Editing a nanobody against a bacterial four-helix bundle

Our target was a four-helix bundle protein from a Myxococcales bacterium: MSLRIQTTALEVISLLRPLMPRLRRFDSSLANQIARSASSVALNIGEGEHSSGGTRRQRYLSAAGSANETCSALKVALAWGYLQRQDCEVLFQRLDHILAVLWKLTRTA

Our starting binder was a nanobody of 123 residues: QVQLVESGGGLVQAGGSLRLSCTASGRTDSTQPMAWFRQAPGKERDRVSAIGFGGIFTWYHDSVKGRFTISRDNAKNTVYLQMNSLKPEDTAVYYCAALPFDSPDYSEGYEYWGQGTQVTVSS

Predicted structure:
Amino acid sequence: MSLRIQTTALEVISLLRPLMPRLRRFDSSLANQIARSASSVALNIGEGEHSSGGTRRQRYLSAAGSANETCSALKVALAWGYLQRQDCEVLFQRLDHILAVLWKLTRTA
Amino acid sequence: QVQLVESGGGLVQAGGSLRLSCTASGRTDSTQPMAWFRQAPGKERDRVSAIGFGGIFTWYHDSVKGRFTISRDNAKNTVYLQMNSLKPEDTAVYYCAALPFDSPDYSEGYEYWGQGTQVTVSS
Repeated sequence: MSLRIQTTALEVISLLRPLMPRLRRFDSSLANQIARSASSVALNIGEGEHSSGGTRRQRYLSAAGSANETCSALKVALAWGYLQRQDCEVLFQRLDHILAVLWKLTRTA
Repeated sequence: QVQLVESGGGLVQAGGSLRLSCTASGRTDSTQPMAWFRQAPGKERDRVSAIGFGGIFTWYHDSVKGRFTISRDNAKNTVYLQMNSLKPEDTAVYYCAALPFDSPDYSEGYEYWGQGTQVTVSS
């Protein structure tokens, strides 16, 4: 059974898809970075679900790192003016949720 | 059980400022998305602002954009609403609310509520 945050990570990709042509016209390197990091979130969550112990935790920490990278890269896109705030509002909401869940799944007692 | 306690309400002149605080206690892990709602007499309760765990997501109702700022201190399990340039129409009971930690959409489904704190803005 998949984690709900993997579904949310796939929704992030779906929300990014219509923005990608515009991003690539302005800065193809940044666009590629966003695509890789957003995909890595979903992939690491998926691998963590089928792992256990320290390996699972490592995969979830990697997913969190990729989610933070995606947020940072989107902020860079906003700072350059490639995107507008409203383009990212739902994206930031979904990424915030993913990070909150991953924090809970990886915290130590 | 999560308990939310608001503070910082009061009477203030138009143009003034107040800072509301909402502290969560009980079994919270401080990861829950949080919001401020307000309800004026005879009106429905409306969401004023919202914030996610990491502060990456913030949201403001158009009527308060530029005047109100939401923030959180996760170490203290506390969310703040800094209210500047207050107007008489901001007069309301302000409620702190939280979503379950696993809620993927922050726009509705708030399950945990404080008792409210009165804000009164005089002319």

The site lay mainly along the target's helical stretch from Phe92 to Lys104. The binder's CDR2 loop gathered around target Asp96, CDR1 reached target Trp103, Lys104 and Arg107, and CDR3 ran past target Gln93 and His97. Numbering is sequential along each chain rather than by an antibody scheme.

All the structures and binding effects here were inferred by computation, not observed in experiments. In each round, a script edited the best binder so far, which we will call the parent.

Round 1. We began in CDR3 with p.Phe101Asp, and predicted binding was improved. The phenylalanine had rested against target Val101 and Lys104, whereas the aspartate formed a salt bridge with that lysine. Pairing with the positive charge was apparently worth more than covering it with a ring. The edit was carried forward.

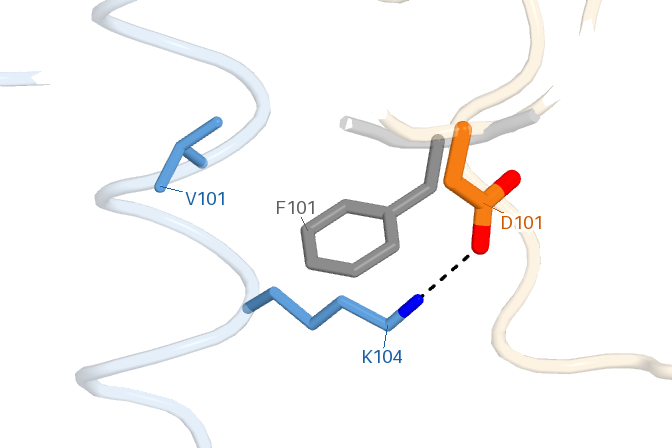
The p.Phe101Asp edit beside target Val101 and Lys104, with the old side chain in gray, the new in orange and target residues in blue. Here and below, any dashes link polar atoms that lie close in one sampled model; only those that persist from model to model count as bonds in the text.

Round 2. With p.Ile56Val in CDR2, the modelled interaction got stronger. Both side chains touched target Cys71 and Asp96, and the backbone hydrogen bond to Asp96 remained, but valine exchanged contact with target Phe92 for Leu99. The shorter branch may have settled better into this hydrophobic patch. Valine joined the parent.

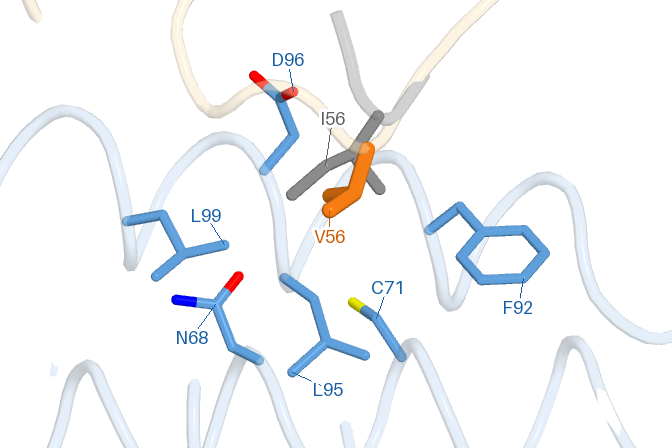
The p.Ile56Val edit among target Cys71, Phe92, Asp96 and Leu99.

Round 3. The CDR2 edit p.Phe53Pro was predicted to be strongly deleterious. Phenylalanine had lain against target Ala100 and Trp103 while its backbone bonded to Asp96. Proline, which has neither an aromatic ring nor a backbone NH, kept only the Ala100 contact. CDR3 also lost backbone bonds to target Gln93 and His97, so the disturbance seemed to spread. We kept phenylalanine.

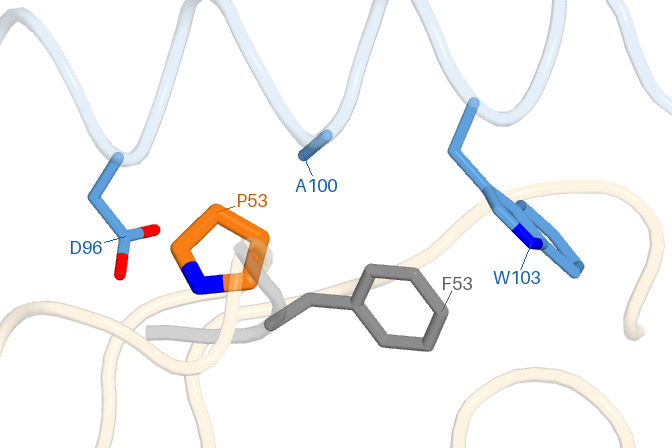
The p.Phe53Pro edit with target Asp96, Ala100 and Trp103.

Round 4. Next came p.Phe57Tyr and p.Trp59Asn in CDR2 with p.Ser107Asn in CDR3, and predicted affinity increased. Tyrosine preserved the ring's contacts with target Phe92, Gln93 and Asp96, adding hydrogen bonds to Glu89 and Gln93. Binder Asn59 bonded to target Glu89, which tryptophan had only grazed, and binder Asn107 bonded to target Gln93, where serine had made no lasting contact. Binder Thr58 also gained a backbone bond to target Arg85. This polar end of the site seemed to suit hydrogen-bonding partners, although no single edit could be credited. All three were carried forward.

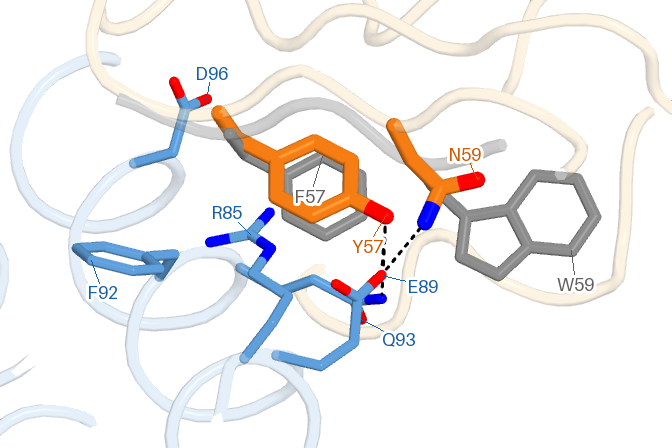
The p.Phe57Tyr and p.Trp59Asn edits with target Arg85, Glu89, Phe92, Gln93 and Asp96.

Round 5. Combining p.Gly54His, p.Tyr57Lys and p.Asp102Gln sharply reduced predicted binding. No reliable complex emerged, so there were no new contacts to read. In the parent, Gly54 and Tyr57 had both made backbone bonds to target Asp96, while Asp102 only brushed target His97. That made the CDR2 edits the likelier culprits, but this round could not separate them. The set was dropped.

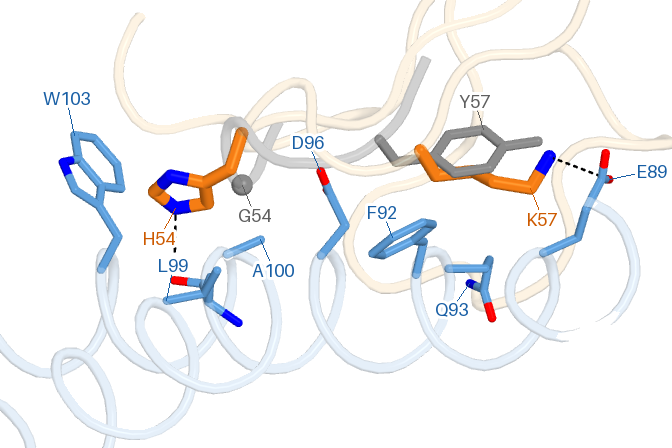
The p.Tyr57Lys and p.Gly54His edits with target Glu89, Phe92, Gln93, Asp96 and Trp103.

Round 6. The CDR3 edit p.Asp105Ser was predicted to weaken binding. Aspartate had made only marginal contact with target Gln93 and Arg94, and serine made none that persisted. Its neighbours suffered too: binder Pro104 came off target His97, and binder Tyr106 lost its backbone bond to Gln93 and its packing against Asp96. The aspartate may have helped hold the loop in shape, and it stayed.

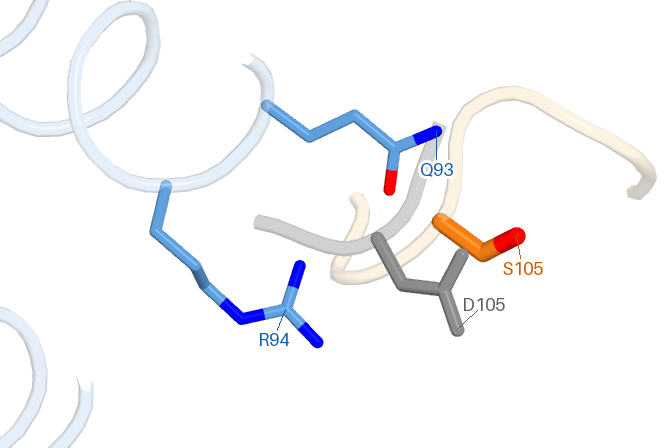
The p.Asp105Ser edit near target Gln93 and Arg94.

Round 7. Reversing a CDR3 charge with p.Asp102Arg left predicted binding essentially unchanged. Old and new side chains alike only skimmed target His97, which suggested that charge mattered little at this position. The parent stood.

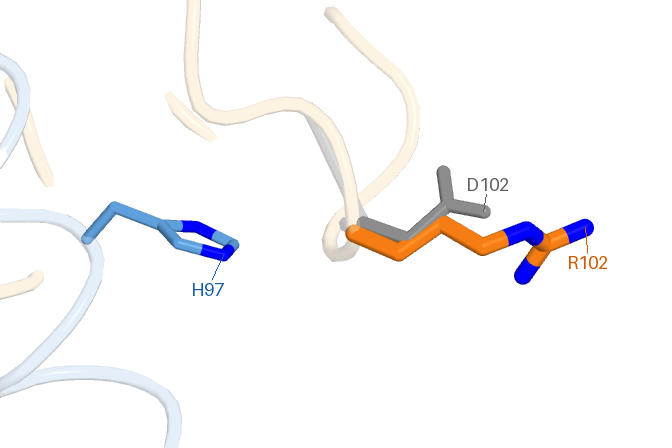
The p.Asp102Arg edit near target His97.

Round 8. After p.Asn107Tyr in CDR3, predicted affinity decreased steeply. Asparagine had hydrogen-bonded to target Gln93, and tyrosine bonded to Glu89 instead. Meanwhile, binder Pro104 and Tyr106 lost contacts with target His97, and Tyr106 no longer nestled against Asp96. Accommodating the larger ring probably displaced the loop. We retained asparagine.

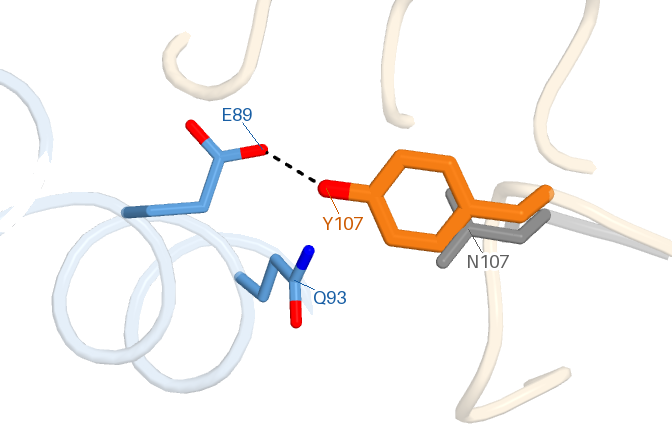
The p.Asn107Tyr edit with target Glu89 and Gln93, the old binder superimposed on the new pose.

Round 9. On its own, p.Gly54His made the modelled interaction much weaker. Histidine kept glycine's backbone bond to target Asp96 and added contacts with Leu99, Ala100 and Trp103. However, binder Val56 shifted from target Leu99 to Phe92, and binder Tyr57 and Tyr106 lost hydrogen bonds to target Gln93. A bulky side chain here seemed to gain its contacts at its neighbours' expense, so glycine remained.

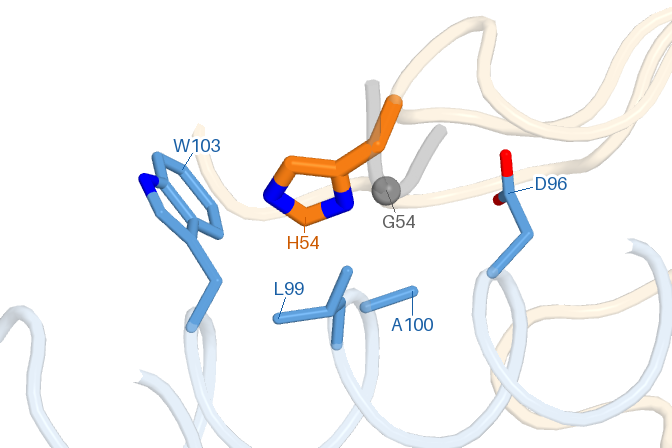
The p.Gly54His edit with target Asp96, Leu99, Ala100 and Trp103.

Round 10. The CDR3 edit p.Ser103Thr was predicted to be neutral. Serine had scarcely met target His97, whereas threonine made a backbone hydrogen bond to it, and binder Pro104 gained packing against target Arg94. The contacts did not explain why no benefit followed. The edit was not adopted.

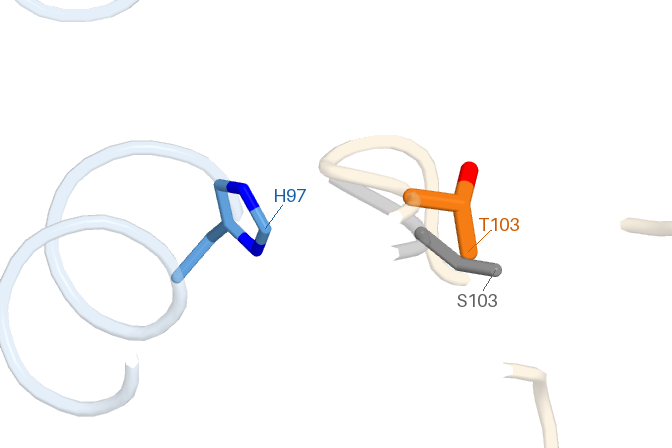
The p.Ser103Thr edit beside target His97.

Round 11. With p.Thr31Val, p.Phe53Val and p.Ser103Asn together, predicted binding was reduced. Binder Val31 touched target Trp103 as threonine had, and binder Asn103 stayed at the fringe of target His97. The clear difference was at binder position 53, where valine held on to target Asp96 and Ala100 but fell short of Trp103. That was a plausible cause, though not isolated here. None was kept.

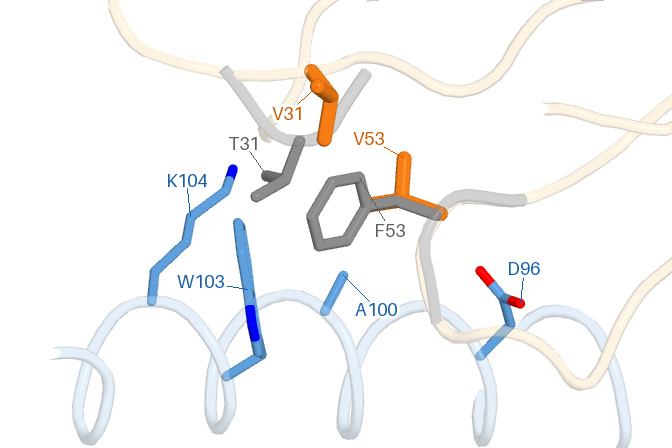
The p.Phe53Val and p.Thr31Val edits with target Asp96, Ala100, Trp103 and Lys104.

Round 12. The CDR3 set p.Ser103Thr, p.Asp105Asn and p.Tyr106Val was predicted to be deleterious. The first two positions remained peripheral. Tyrosine, though, had lain across target Gln93, Asp96 and His97, hydrogen-bonding to each, and valine retained only the backbone bond to Gln93. Binder Tyr57 and Asn107 also let go of Gln93. Losing the tyrosine probably mattered, but removing the charge at binder position 105 could have contributed. The parent carried on.

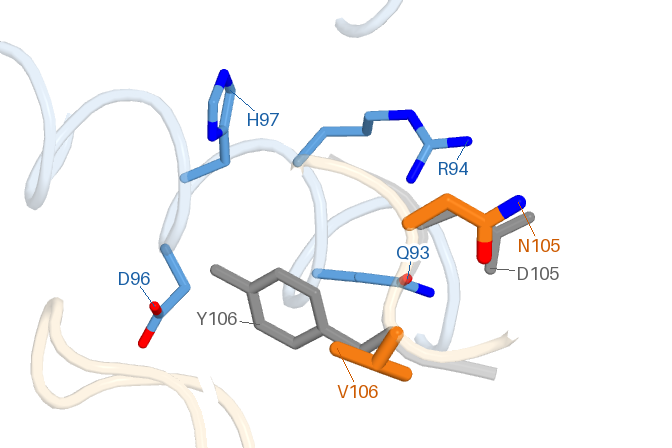
The p.Tyr106Val and p.Asp105Asn edits with target Gln93, Arg94, Asp96 and His97.

Round 13. Back in CDR2, p.Tyr57Gln was predicted to weaken binding severely. Tyrosine had spanned target Glu89, Phe92, Gln93 and Asp96, but with glutamine the binder could not be placed with confidence. Glutamine can form hydrogen bonds, so the missing ingredient was probably the broad, flat ring. Tyrosine stayed.

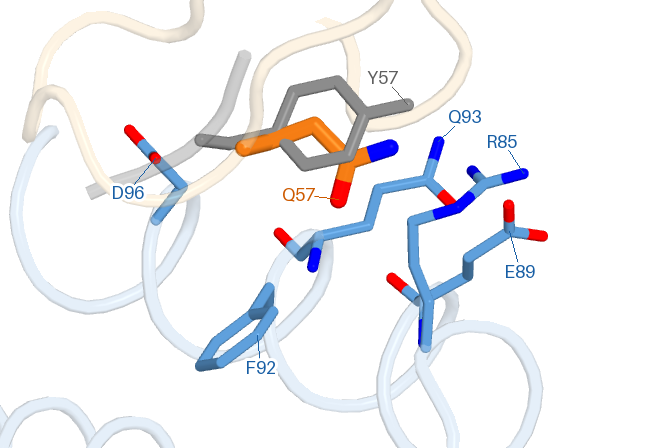
The p.Tyr57Gln edit with target Glu89, Phe92, Gln93 and Asp96.

Round 14. Predicted affinity decreased markedly with p.Asp101Leu, p.Ser103Glu and p.Tyr106Phe. Leucine touched target Lys104 but could not form the salt bridge, and glutamate hardly engaged target His97. Phenylalanine, lacking tyrosine's hydroxyl, lost the hydrogen bonds and rested only against target Gln93, to which binder Asn107 no longer bonded. The polar losses offered a likely explanation, though their shares were unknown. We discarded the set.

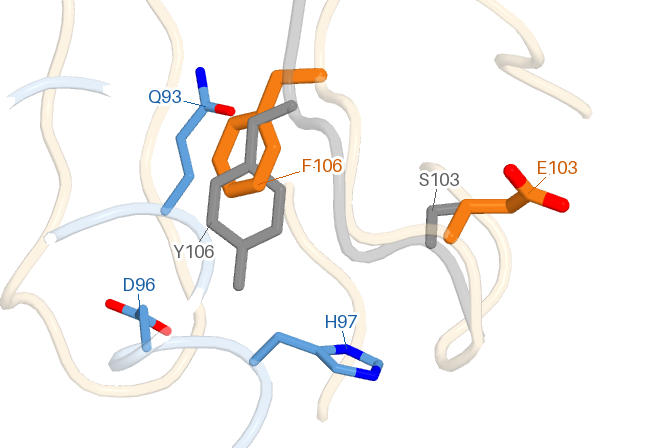
The p.Tyr106Phe and p.Ser103Glu edits with target Gln93, Asp96 and His97.

Round 15. Under p.Phe53Gly, p.Asp102Gly and p.Tyr106Asp, the modelled interaction became far weaker. Binder Gly53 kept the backbone bond to target Asp96 but left Ala100 and Trp103, while Gly102 and Asp106 found no stable partners. Binder Asp101 also lost its salt bridge to target Lys104. New contacts from binder Thr31 and Asn74 apparently could not offset the removal of both aromatic side chains. These edits went no further.

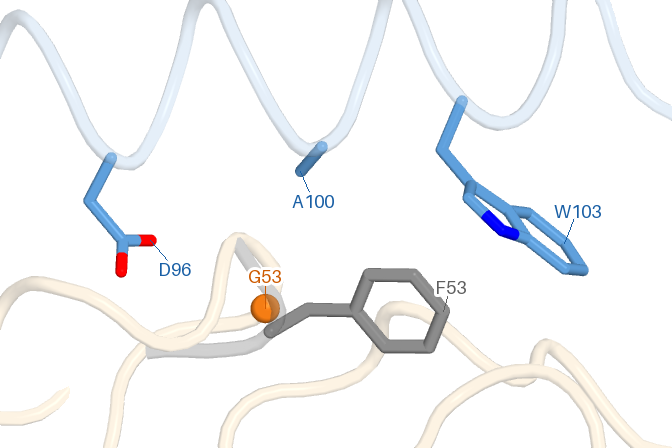
The p.Phe53Gly edit with target Asp96, Ala100 and Trp103.

Round 16. In CDR1, p.Thr31Ile made no appreciable difference to predicted binding. Threonine had leaned on target Trp103, and isoleucine extended that contact to Ala100, Val101 and Lys104. Why the wider coverage brought no gain was not evident from the contacts. The parent kept threonine.

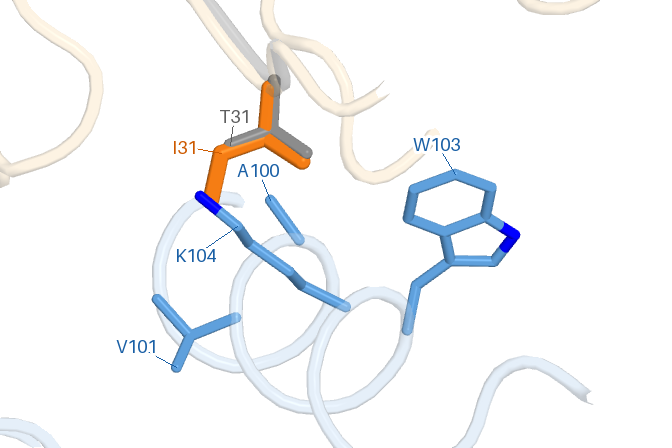
The p.Thr31Ile edit with target Ala100, Val101, Trp103 and Lys104.

Round 17. Tested alone, p.Phe53Val lowered predicted affinity. Valine again preserved the backbone bond to target Asp96 and the Ala100 contact without reaching Trp103. Binder Thr31 lost touch with that tryptophan too, and binder Tyr106 loosened from target His97. This edit could thus have accounted for round 11, and it suggested that hydrophobicity needed an aromatic ring's reach here. Phenylalanine was retained.

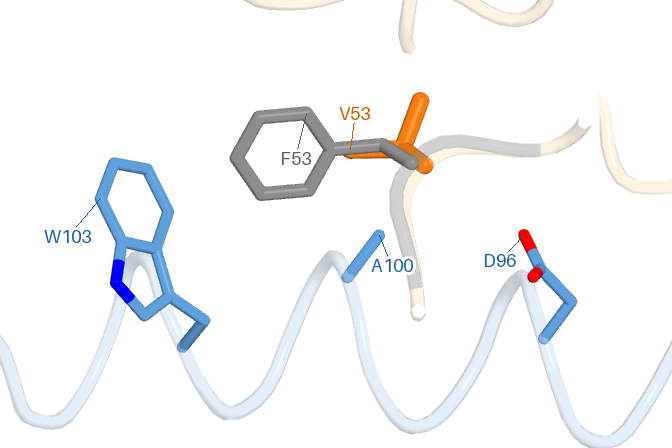
The p.Phe53Val edit with target Asp96, Ala100 and Trp103.

Round 18. The CDR2 edit p.Gly54Phe was predicted to be deleterious. Like histidine, phenylalanine kept the backbone bond to target Asp96 and reached Leu99, Ala100 and Trp103. Once more binder Val56 moved off target Leu99, and binder Tyr57 lost its hydrogen bonds to target Glu89 and Gln93. With polar and nonpolar rings behaving similarly, bulk or the loss of glycine's flexibility seemed responsible. Glycine stayed.

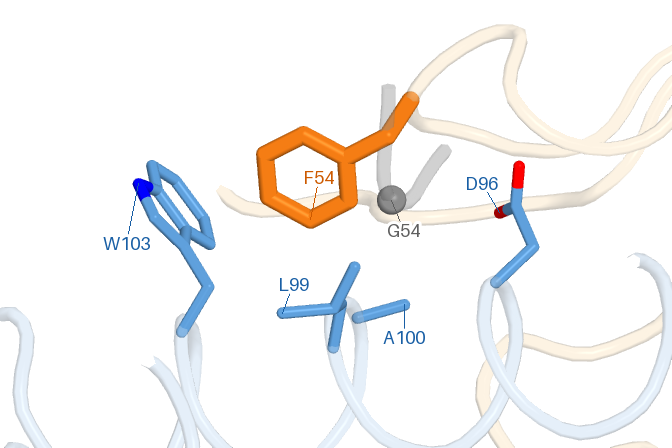
The p.Gly54Phe edit with target Asp96, Leu99, Ala100 and Trp103.

Round 19. With p.Tyr57Glu, predicted binding was greatly reduced, and no dependable pose was found. The edit removed the ring that had lain against target Phe92 and put a negative charge where tyrosine had met target Glu89 and Asp96. Repulsion was possible, but neutral glutamine had also fared badly, so the lost ring was the simpler inference. The parent was left as it was.

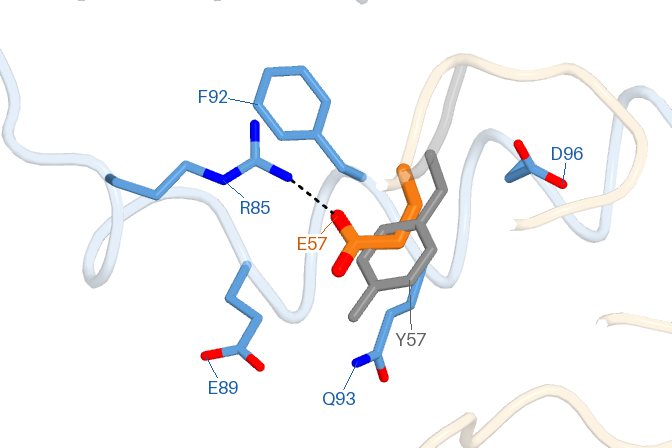
The p.Tyr57Glu edit with target Glu89, Phe92, Gln93 and Asp96.

The best design overall was therefore the one from round 4, carrying p.Ile56Val, p.Phe57Tyr, p.Trp59Asn, p.Phe101Asp and p.Ser107Asn. Its modelled interface was confident, and its predicted binding was far better than that of the starting nanobody.

Its sequence was: QVQLVESGGGLVQAGGSLRLSCTASGRTDSTQPMAWFRQAPGKERDRVSAIGFGGVYTNYHDSVKGRFTISRDNAKNTVYLQMNSLKPEDTAVYYCAALPDDSPDYNEGYEYWGQGTQVTVSS

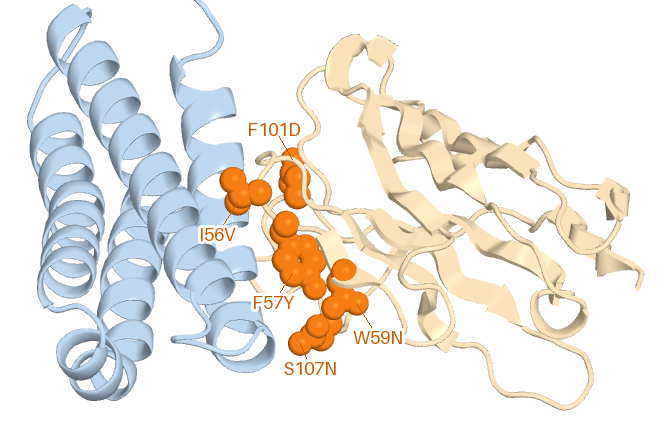
The whole final complex, with the target in pale blue, the binder in pale orange and side chains that differ from the start as orange spheres.

So what did this target want? The predictions favored a CDR2 whose backbone, from binder position 53 to 57, hydrogen-bonded to target Asp96. Along that loop they favored phenylalanine at 53 to reach target Trp103, glycine at 54, a compact valine at 56 against target Cys71 and Leu99, and an aromatic ring at 57 against target Phe92. Binder Tyr57, Asn59 and Asn107 were favored as a group, supplying hydrogen bonds to target Glu89 and Gln93.

In CDR3, the predictions favored aspartate at binder position 101 to pair with target Lys104, and aspartate at 105, perhaps to support the loop. They also favored tyrosine at 106 across target Asp96 and His97, although it was only ever replaced alongside other edits. Binder positions 31, 102 and 103 tolerated the single edits tried, without gain. The changes to avoid, on these predictions, were removing the rings at binder positions 53, 57 or 106 and adding bulky ones at 54 or 107, where new contacts came at the cost of established ones.